# Reshaping an antibody against guanylate kinase

The target is guanylate kinase from Enterobacterales, the enzyme that phosphorylates GMP to GDP.

Target sequence: MPNKMILIISGPSGAGKNTCIKQILKKCSDARFITPFTTRTKRHDETNDKDYHFISHDDFLKSYNKKEIIDWDYTLNNYYGFFKTDFENDSNILITHALAKMALRMKSNQLKNCITIFIEPLDVKETQQRITLRDHSKKDLEIRLQHGVDELVHKNLFDYSFISFSSQDTANDIVALIEDLKKS

The site combines helices, strands and a loop. One helical stretch presents H57, F60, L61 and Y64, another K101 and R105, and a further region runs from K139 to H154. The strands contribute D71, W72, Y74 and Y79, and the loop holds L76 and N77.

The binder is an antibody Fv, a pair of heavy and light variable domains.

Starting sequences: VH: EVQLVESGGGLVRPGRSLRLSCTVSGFTVRYHAMSWVRQAPGKGLEWISFIEISEDGDTKEYAASVKGRFTISRDDSKNIAYLQMNSLKTEDTAVYYCTRRAKGVDLFSRGFAFDVWGQGTTVTVSS VL: DIQMTQSPSSLSASVGDRVTITCRTSQDVVGMLAWYQQKPGKAPKLLIFDVTNLHTGVPSRFSGSGSGTVFTLTISSLQPEDFAAYYCQQSVFGKFTFGQGTRLEIK

Numbering runs sequentially along each chain, and antibody residues are marked heavy or light. Every structure and binding effect here is computed, not measured. Each candidate is built on, and compared with, the best so far, called the working design.

## Light D28Q

What happens when glutamine replaces this aspartate in CDR-L1? The result is a predicted gain, and light Q28 enters the working design. The aspartate rests against target Y64. Glutamine keeps that contact and also touches and hydrogen-bonds to target N65, plausibly because its extra carbon extends its reach.

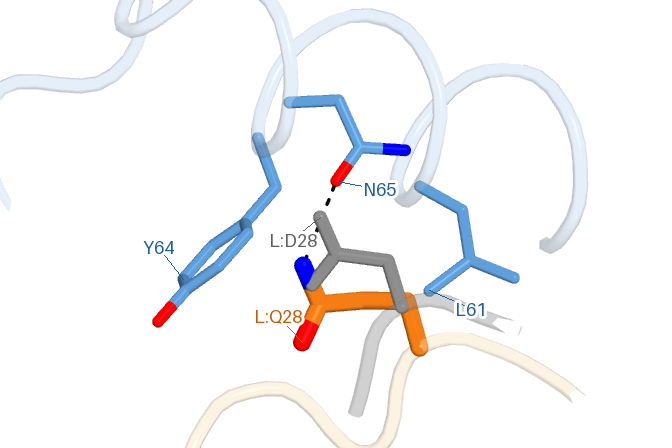
Light D28Q beside target L61, Y64 and N65, with the old side chain gray, the new one orange and target residues blue. These views use one predicted model apiece and draw its polar contacts as dashes; the text goes by what most predictions agree on, which may be fewer bonds.

## Heavy E55F

Does phenylalanine improve on glutamate in CDR-H2? Predicted binding stays about level, so the glutamate remains. It has no consistent partner, whereas the ring lies against target L76, I143 and R144. Why this added packing brings no benefit is unclear.

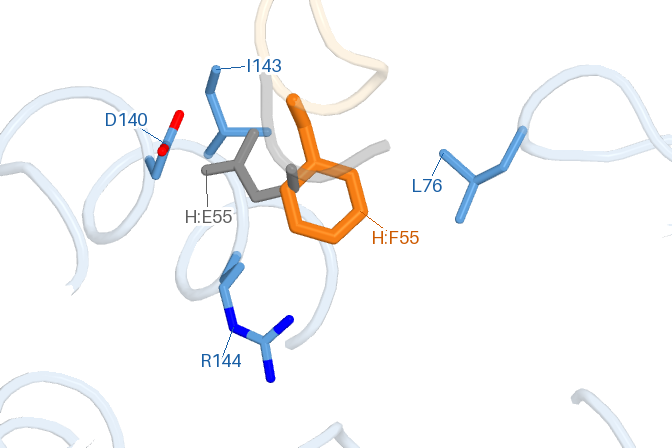
Heavy E55F with target L76, D140, I143 and R144.

## Heavy Y31N

How does asparagine fare in place of a CDR-H1 tyrosine? It makes little predicted difference and is not kept. The tyrosine covers target I143, Q146 and H147, while the smaller asparagine only grazes Q146. Apparently this design depends little on that packing.

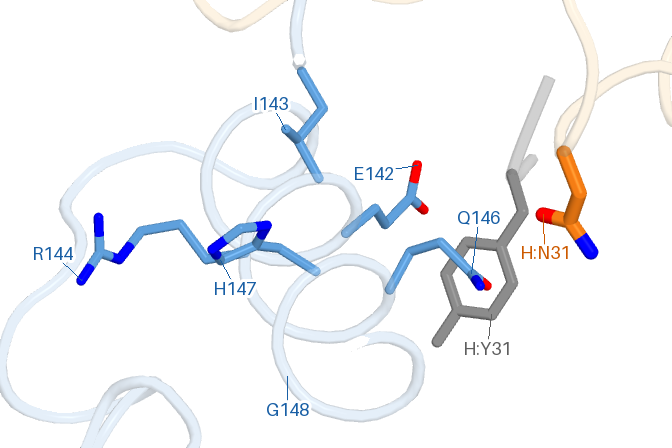
Heavy Y31N near target E142, I143, R144, Q146, H147 and G148.

## Light F96I

What about trading phenylalanine for isoleucine in CDR-L3? The prediction hardly moves, and the working design stands. Neither side chain reliably reaches the target. Elsewhere, heavy L107 exchanges its packing on target R105 for packing on H154.

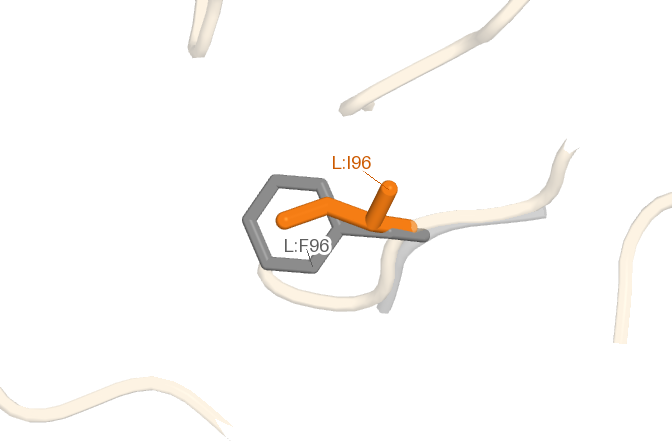
Light F96I, with no target residue close enough to be drawn.

## Light V30M

Is methionine a better choice than valine in CDR-L1? It brings a predicted gain and is carried forward. Valine sits against target F60, Y64 and W72, and methionine extends this to L61 and Y79. A longer, flexible, nonpolar chain probably fills this largely aromatic patch more completely. The pose shifts too, adding contacts that include a hydrogen bond from heavy E52 to the backbone of target N77, so the benefit may not be wholly local.

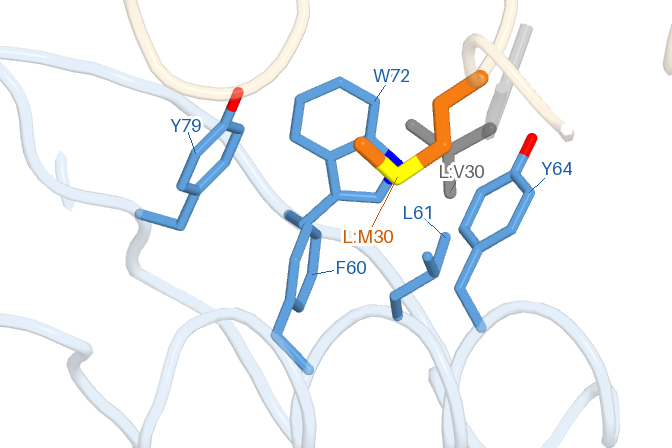
Light V30M among target F60, L61, Y64, W72 and Y79.

## Light Q28R

What if this CDR-L1 glutamine becomes arginine? A large predicted loss follows, and glutamine stays. In the working design it lies against target L61 and Y64, but with arginine no reliable pose emerges. Since aspartate and glutamine are both accommodated, arginine's length or positive charge may be responsible, though there are no dependable contacts to confirm it.

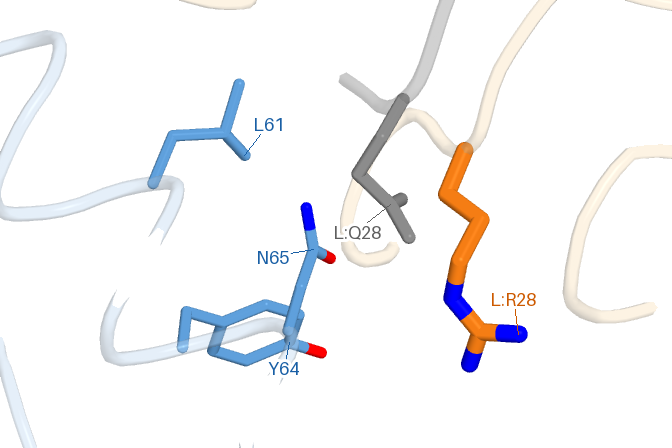
Light Q28R with target L61, Y64 and N65.

## Light G94N

What comes of giving a CDR-L3 glycine an asparagine side chain? This candidate shows a predicted gain and becomes the working design. Glycine merely brushes target N77, whereas asparagine hydrogen-bonds to target Y74, an amide being a natural partner for tyrosine's hydroxyl.

The pose also moves. Heavy E52 now hydrogen-bonds to the same tyrosine, heavy R30 forms a salt bridge with target E142, and heavy I53 meets target I143, while heavy Y31 and K103 give up some packing. The gain may reflect this whole rearrangement.

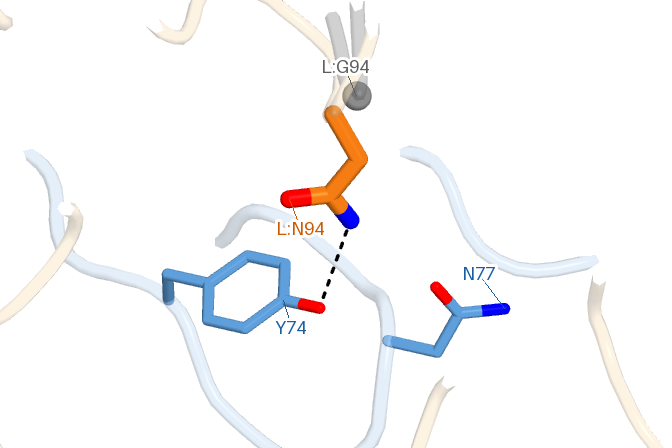
Light G94N with target Y74 and N77, the old binder laid onto the new pose.

## Heavy S54K and heavy F108Y

How do a lysine in CDR-H2 and a tyrosine in CDR-H3 perform together? Predicted binding is essentially unchanged, and neither is adopted. The serine skims target K139 and I143, but lysine finds no steady partner. Tyrosine preserves phenylalanine's packing on target R105 and adds contact and a hydrogen bond with N109. Meanwhile heavy I53 leaves target I143. The substitutions might offset each other, or both might matter little.

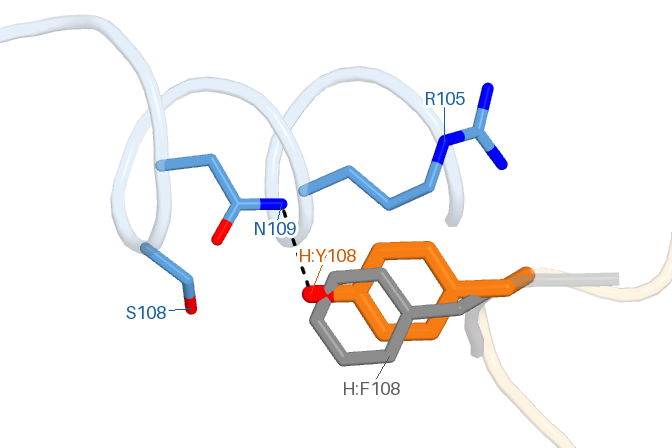
Heavy F108Y with target R105, S108 and N109.

## Light F93H

Can histidine stand in for this CDR-L3 phenylalanine? The predicted loss is large, so phenylalanine is retained. Its ring lies against target H57, F60 and Y79, and its backbone hydrogen-bonds to Y79. Histidine still touches and hydrogen-bonds to Y79 but no longer covers H57 or F60. A smaller, more polar ring seems poorly suited to this surface. Although light M30 gains packing on target W72, heavy E52 loses target Y74 and N77, and heavy I53 loses I143.

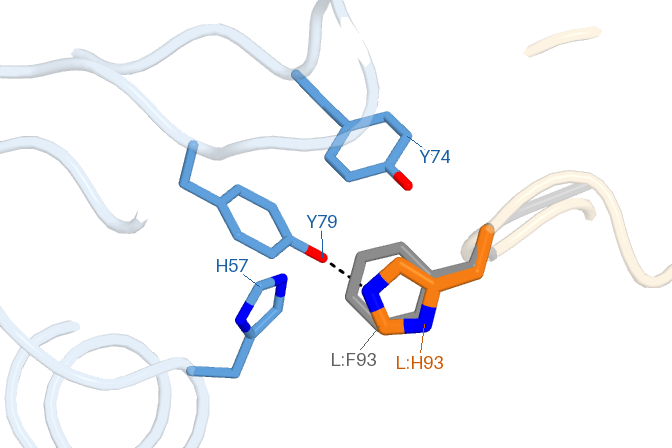
Light F93H with target H57, Y74 and Y79, the old binder laid onto the new pose.

## Heavy E55F and light M32L

What does the CDR-H2 phenylalanine do now, paired with leucine in CDR-L1? Together they yield a predicted gain, and both are kept. Heavy E55 by this point forms a salt bridge with target R144. Phenylalanine trades that for packing on L76, D140, I143 and R144, plus a backbone hydrogen bond to N77. Leucine, like the methionine before it, rests on target W72. The backbone of heavy I53 also bonds to target N77, while heavy T59 loses N77 and heavy R101 loses Y74.

The ring is a tempting explanation, but it made no difference alone in an earlier setting, and the leucine is never tested separately. Credit belongs to the pair.

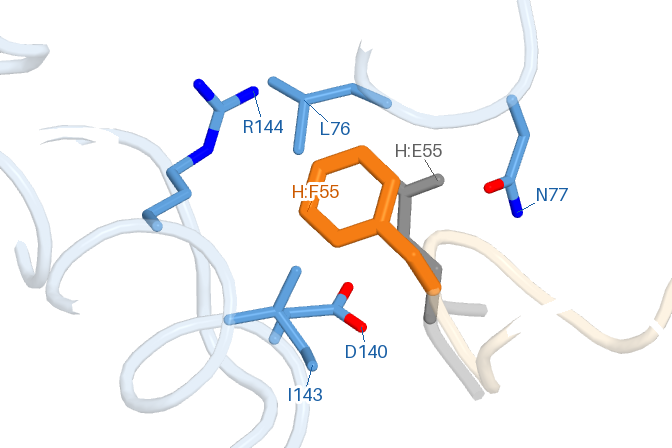
Heavy E55F with target L76, N77, D140, I143 and R144.

## Heavy G104D

Does aspartate change anything at this CDR-H3 glycine? The prediction is about the same, and glycine stays. Both hydrogen-bond to target K101 through the backbone, and the new carboxylate forms no salt bridge with that lysine. Elsewhere, heavy R30 loses its salt bridge to target E142.

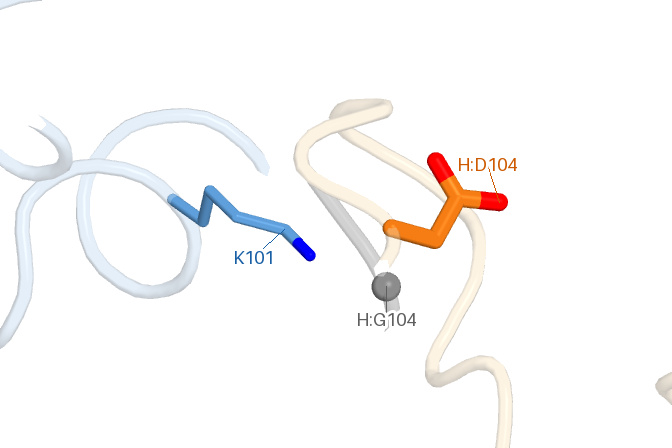
Heavy G104D beside target K101.

## Heavy R110F

What follows when phenylalanine replaces a CDR-H3 arginine? There is a predicted loss, and the substitution is dropped. Arginine forms a salt bridge with target D71, hydrogen-bonds to the backbone of W72 and packs against that residue, despite the like charge of target R105 nearby. Phenylalanine cannot supply those polar interactions and lies against target Y74 instead, which likely explains the loss. The loop gains other contacts, but heavy K103 loses its salt bridge to target D150 and heavy G104 its bond to target K101.

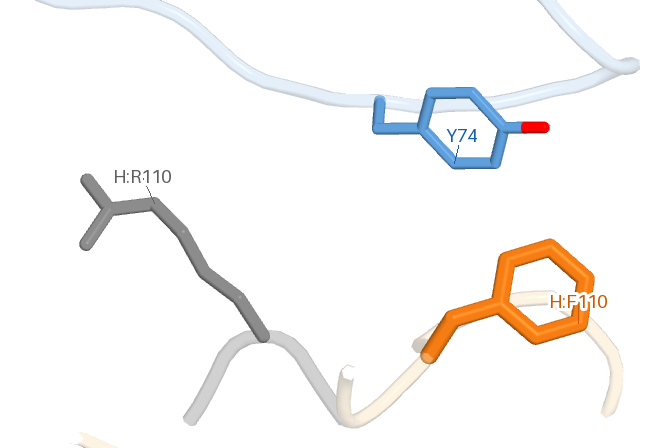
Heavy R110F with target Y74, the old binder laid onto the new pose.

## Light Q28D

What if the original aspartate returns to CDR-L1? The predicted effect is neutral, so the working design keeps glutamine. Glutamine packs against target Y64 and N65, which aspartate only just reaches. Glutamine's earlier hydrogen bond to N65 is already absent, perhaps explaining why its advantage has faded.

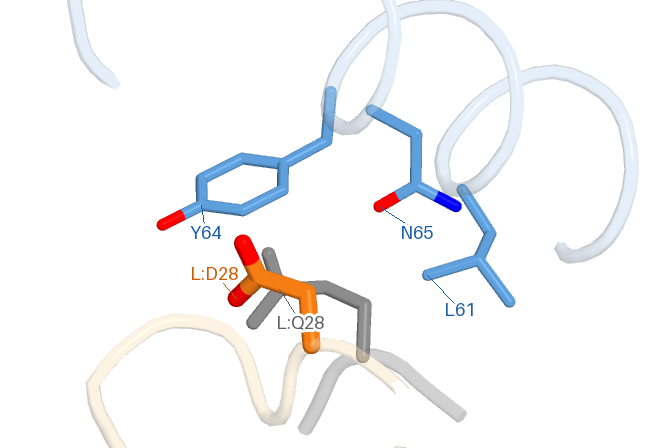
Light Q28D near target L61, Y64 and N65.

## Heavy S109V, heavy A113G and light Q28D

How does that same reversal fare alongside valine and glycine in CDR-H3? The combination gives a predicted gain, and all three are adopted. Valine keeps serine's backbone hydrogen bond to target K101, and neither alanine nor glycine steadily touches the target. Light D28 packs on target Y64 but not N65.

Farther away, heavy R30 gains target I143 and the backbone of K139, and heavy Y31 gains target E142. Heavy K103, G104 and F112 lose contacts with target D150, K101 and W72, respectively. Since the reversal alone is neutral, the heavy substitutions probably contribute, perhaps by reshaping their loop, but their effects cannot be separated.

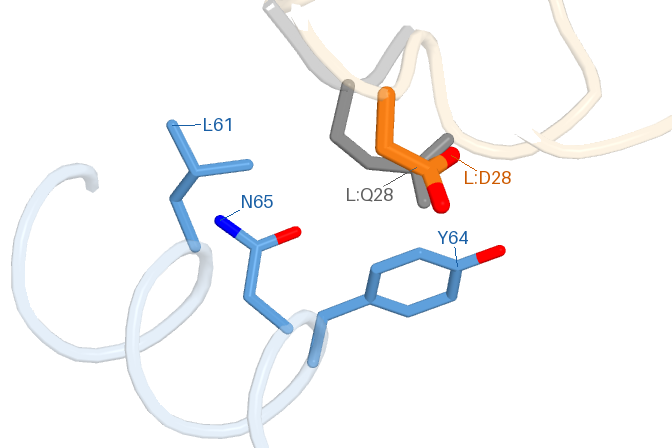
Light Q28D in the combined candidate, with target L61, Y64 and N65.

## What the predictions favor

This candidate is the best overall, with a large predicted gain over the start and a confidently modelled interface. It carries heavy E55F, S109V and A113G, and light V30M, M32L and G94N.

Final sequences: VH: EVQLVESGGGLVRPGRSLRLSCTVSGFTVRYHAMSWVRQAPGKGLEWISFIEISFDGDTKEYAASVKGRFTISRDDSKNIAYLQMNSLKTEDTAVYYCTRRAKGVDLFVRGFGFDVWGQGTTVTVSS VL: DIQMTQSPSSLSASVGDRVTITCRTSQDVMGLLAWYQQKPGKAPKLLIFDVTNLHTGVPSRFSGSGSGTVFTLTISSLQPEDFAAYYCQQSVFNKFTFGQGTRLEIK

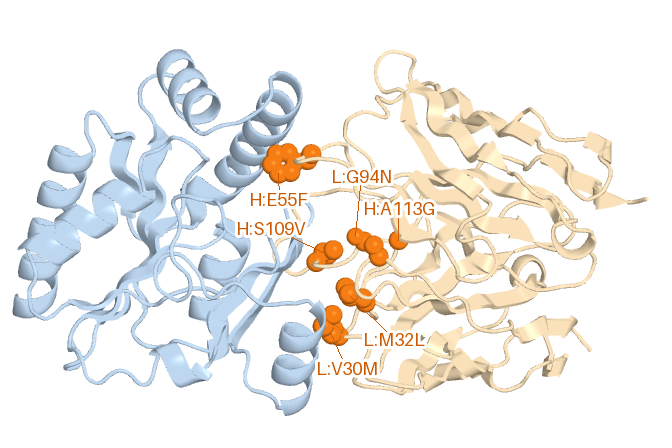
The final complex, with the target pale blue, the binder pale orange and side chains that differ from the start as orange spheres.

The predictions favor generous nonpolar side chains over the target's aromatic patch: light M30 against F60, Y64 and W72, and light F93 against H57, F60, L61 and Y79. They favor polar partners for target Y74, supplied by light N94 and heavy E52, and an arginine at heavy 110 for target D71 and the backbone of W72.

Around this core, CDR-H3 holds target K101 and R105 through backbone hydrogen bonds and packing. Heavy F55 covers target L76, I143 and R144, though it is favored only in combination. Heavy 31 and 104 and light 96 tolerate the alternatives tried, and light 28 accepts aspartate or glutamine.

The substitutions to avoid, by these predictions, are arginine at light 28, histidine at light 93 and phenylalanine at heavy 110.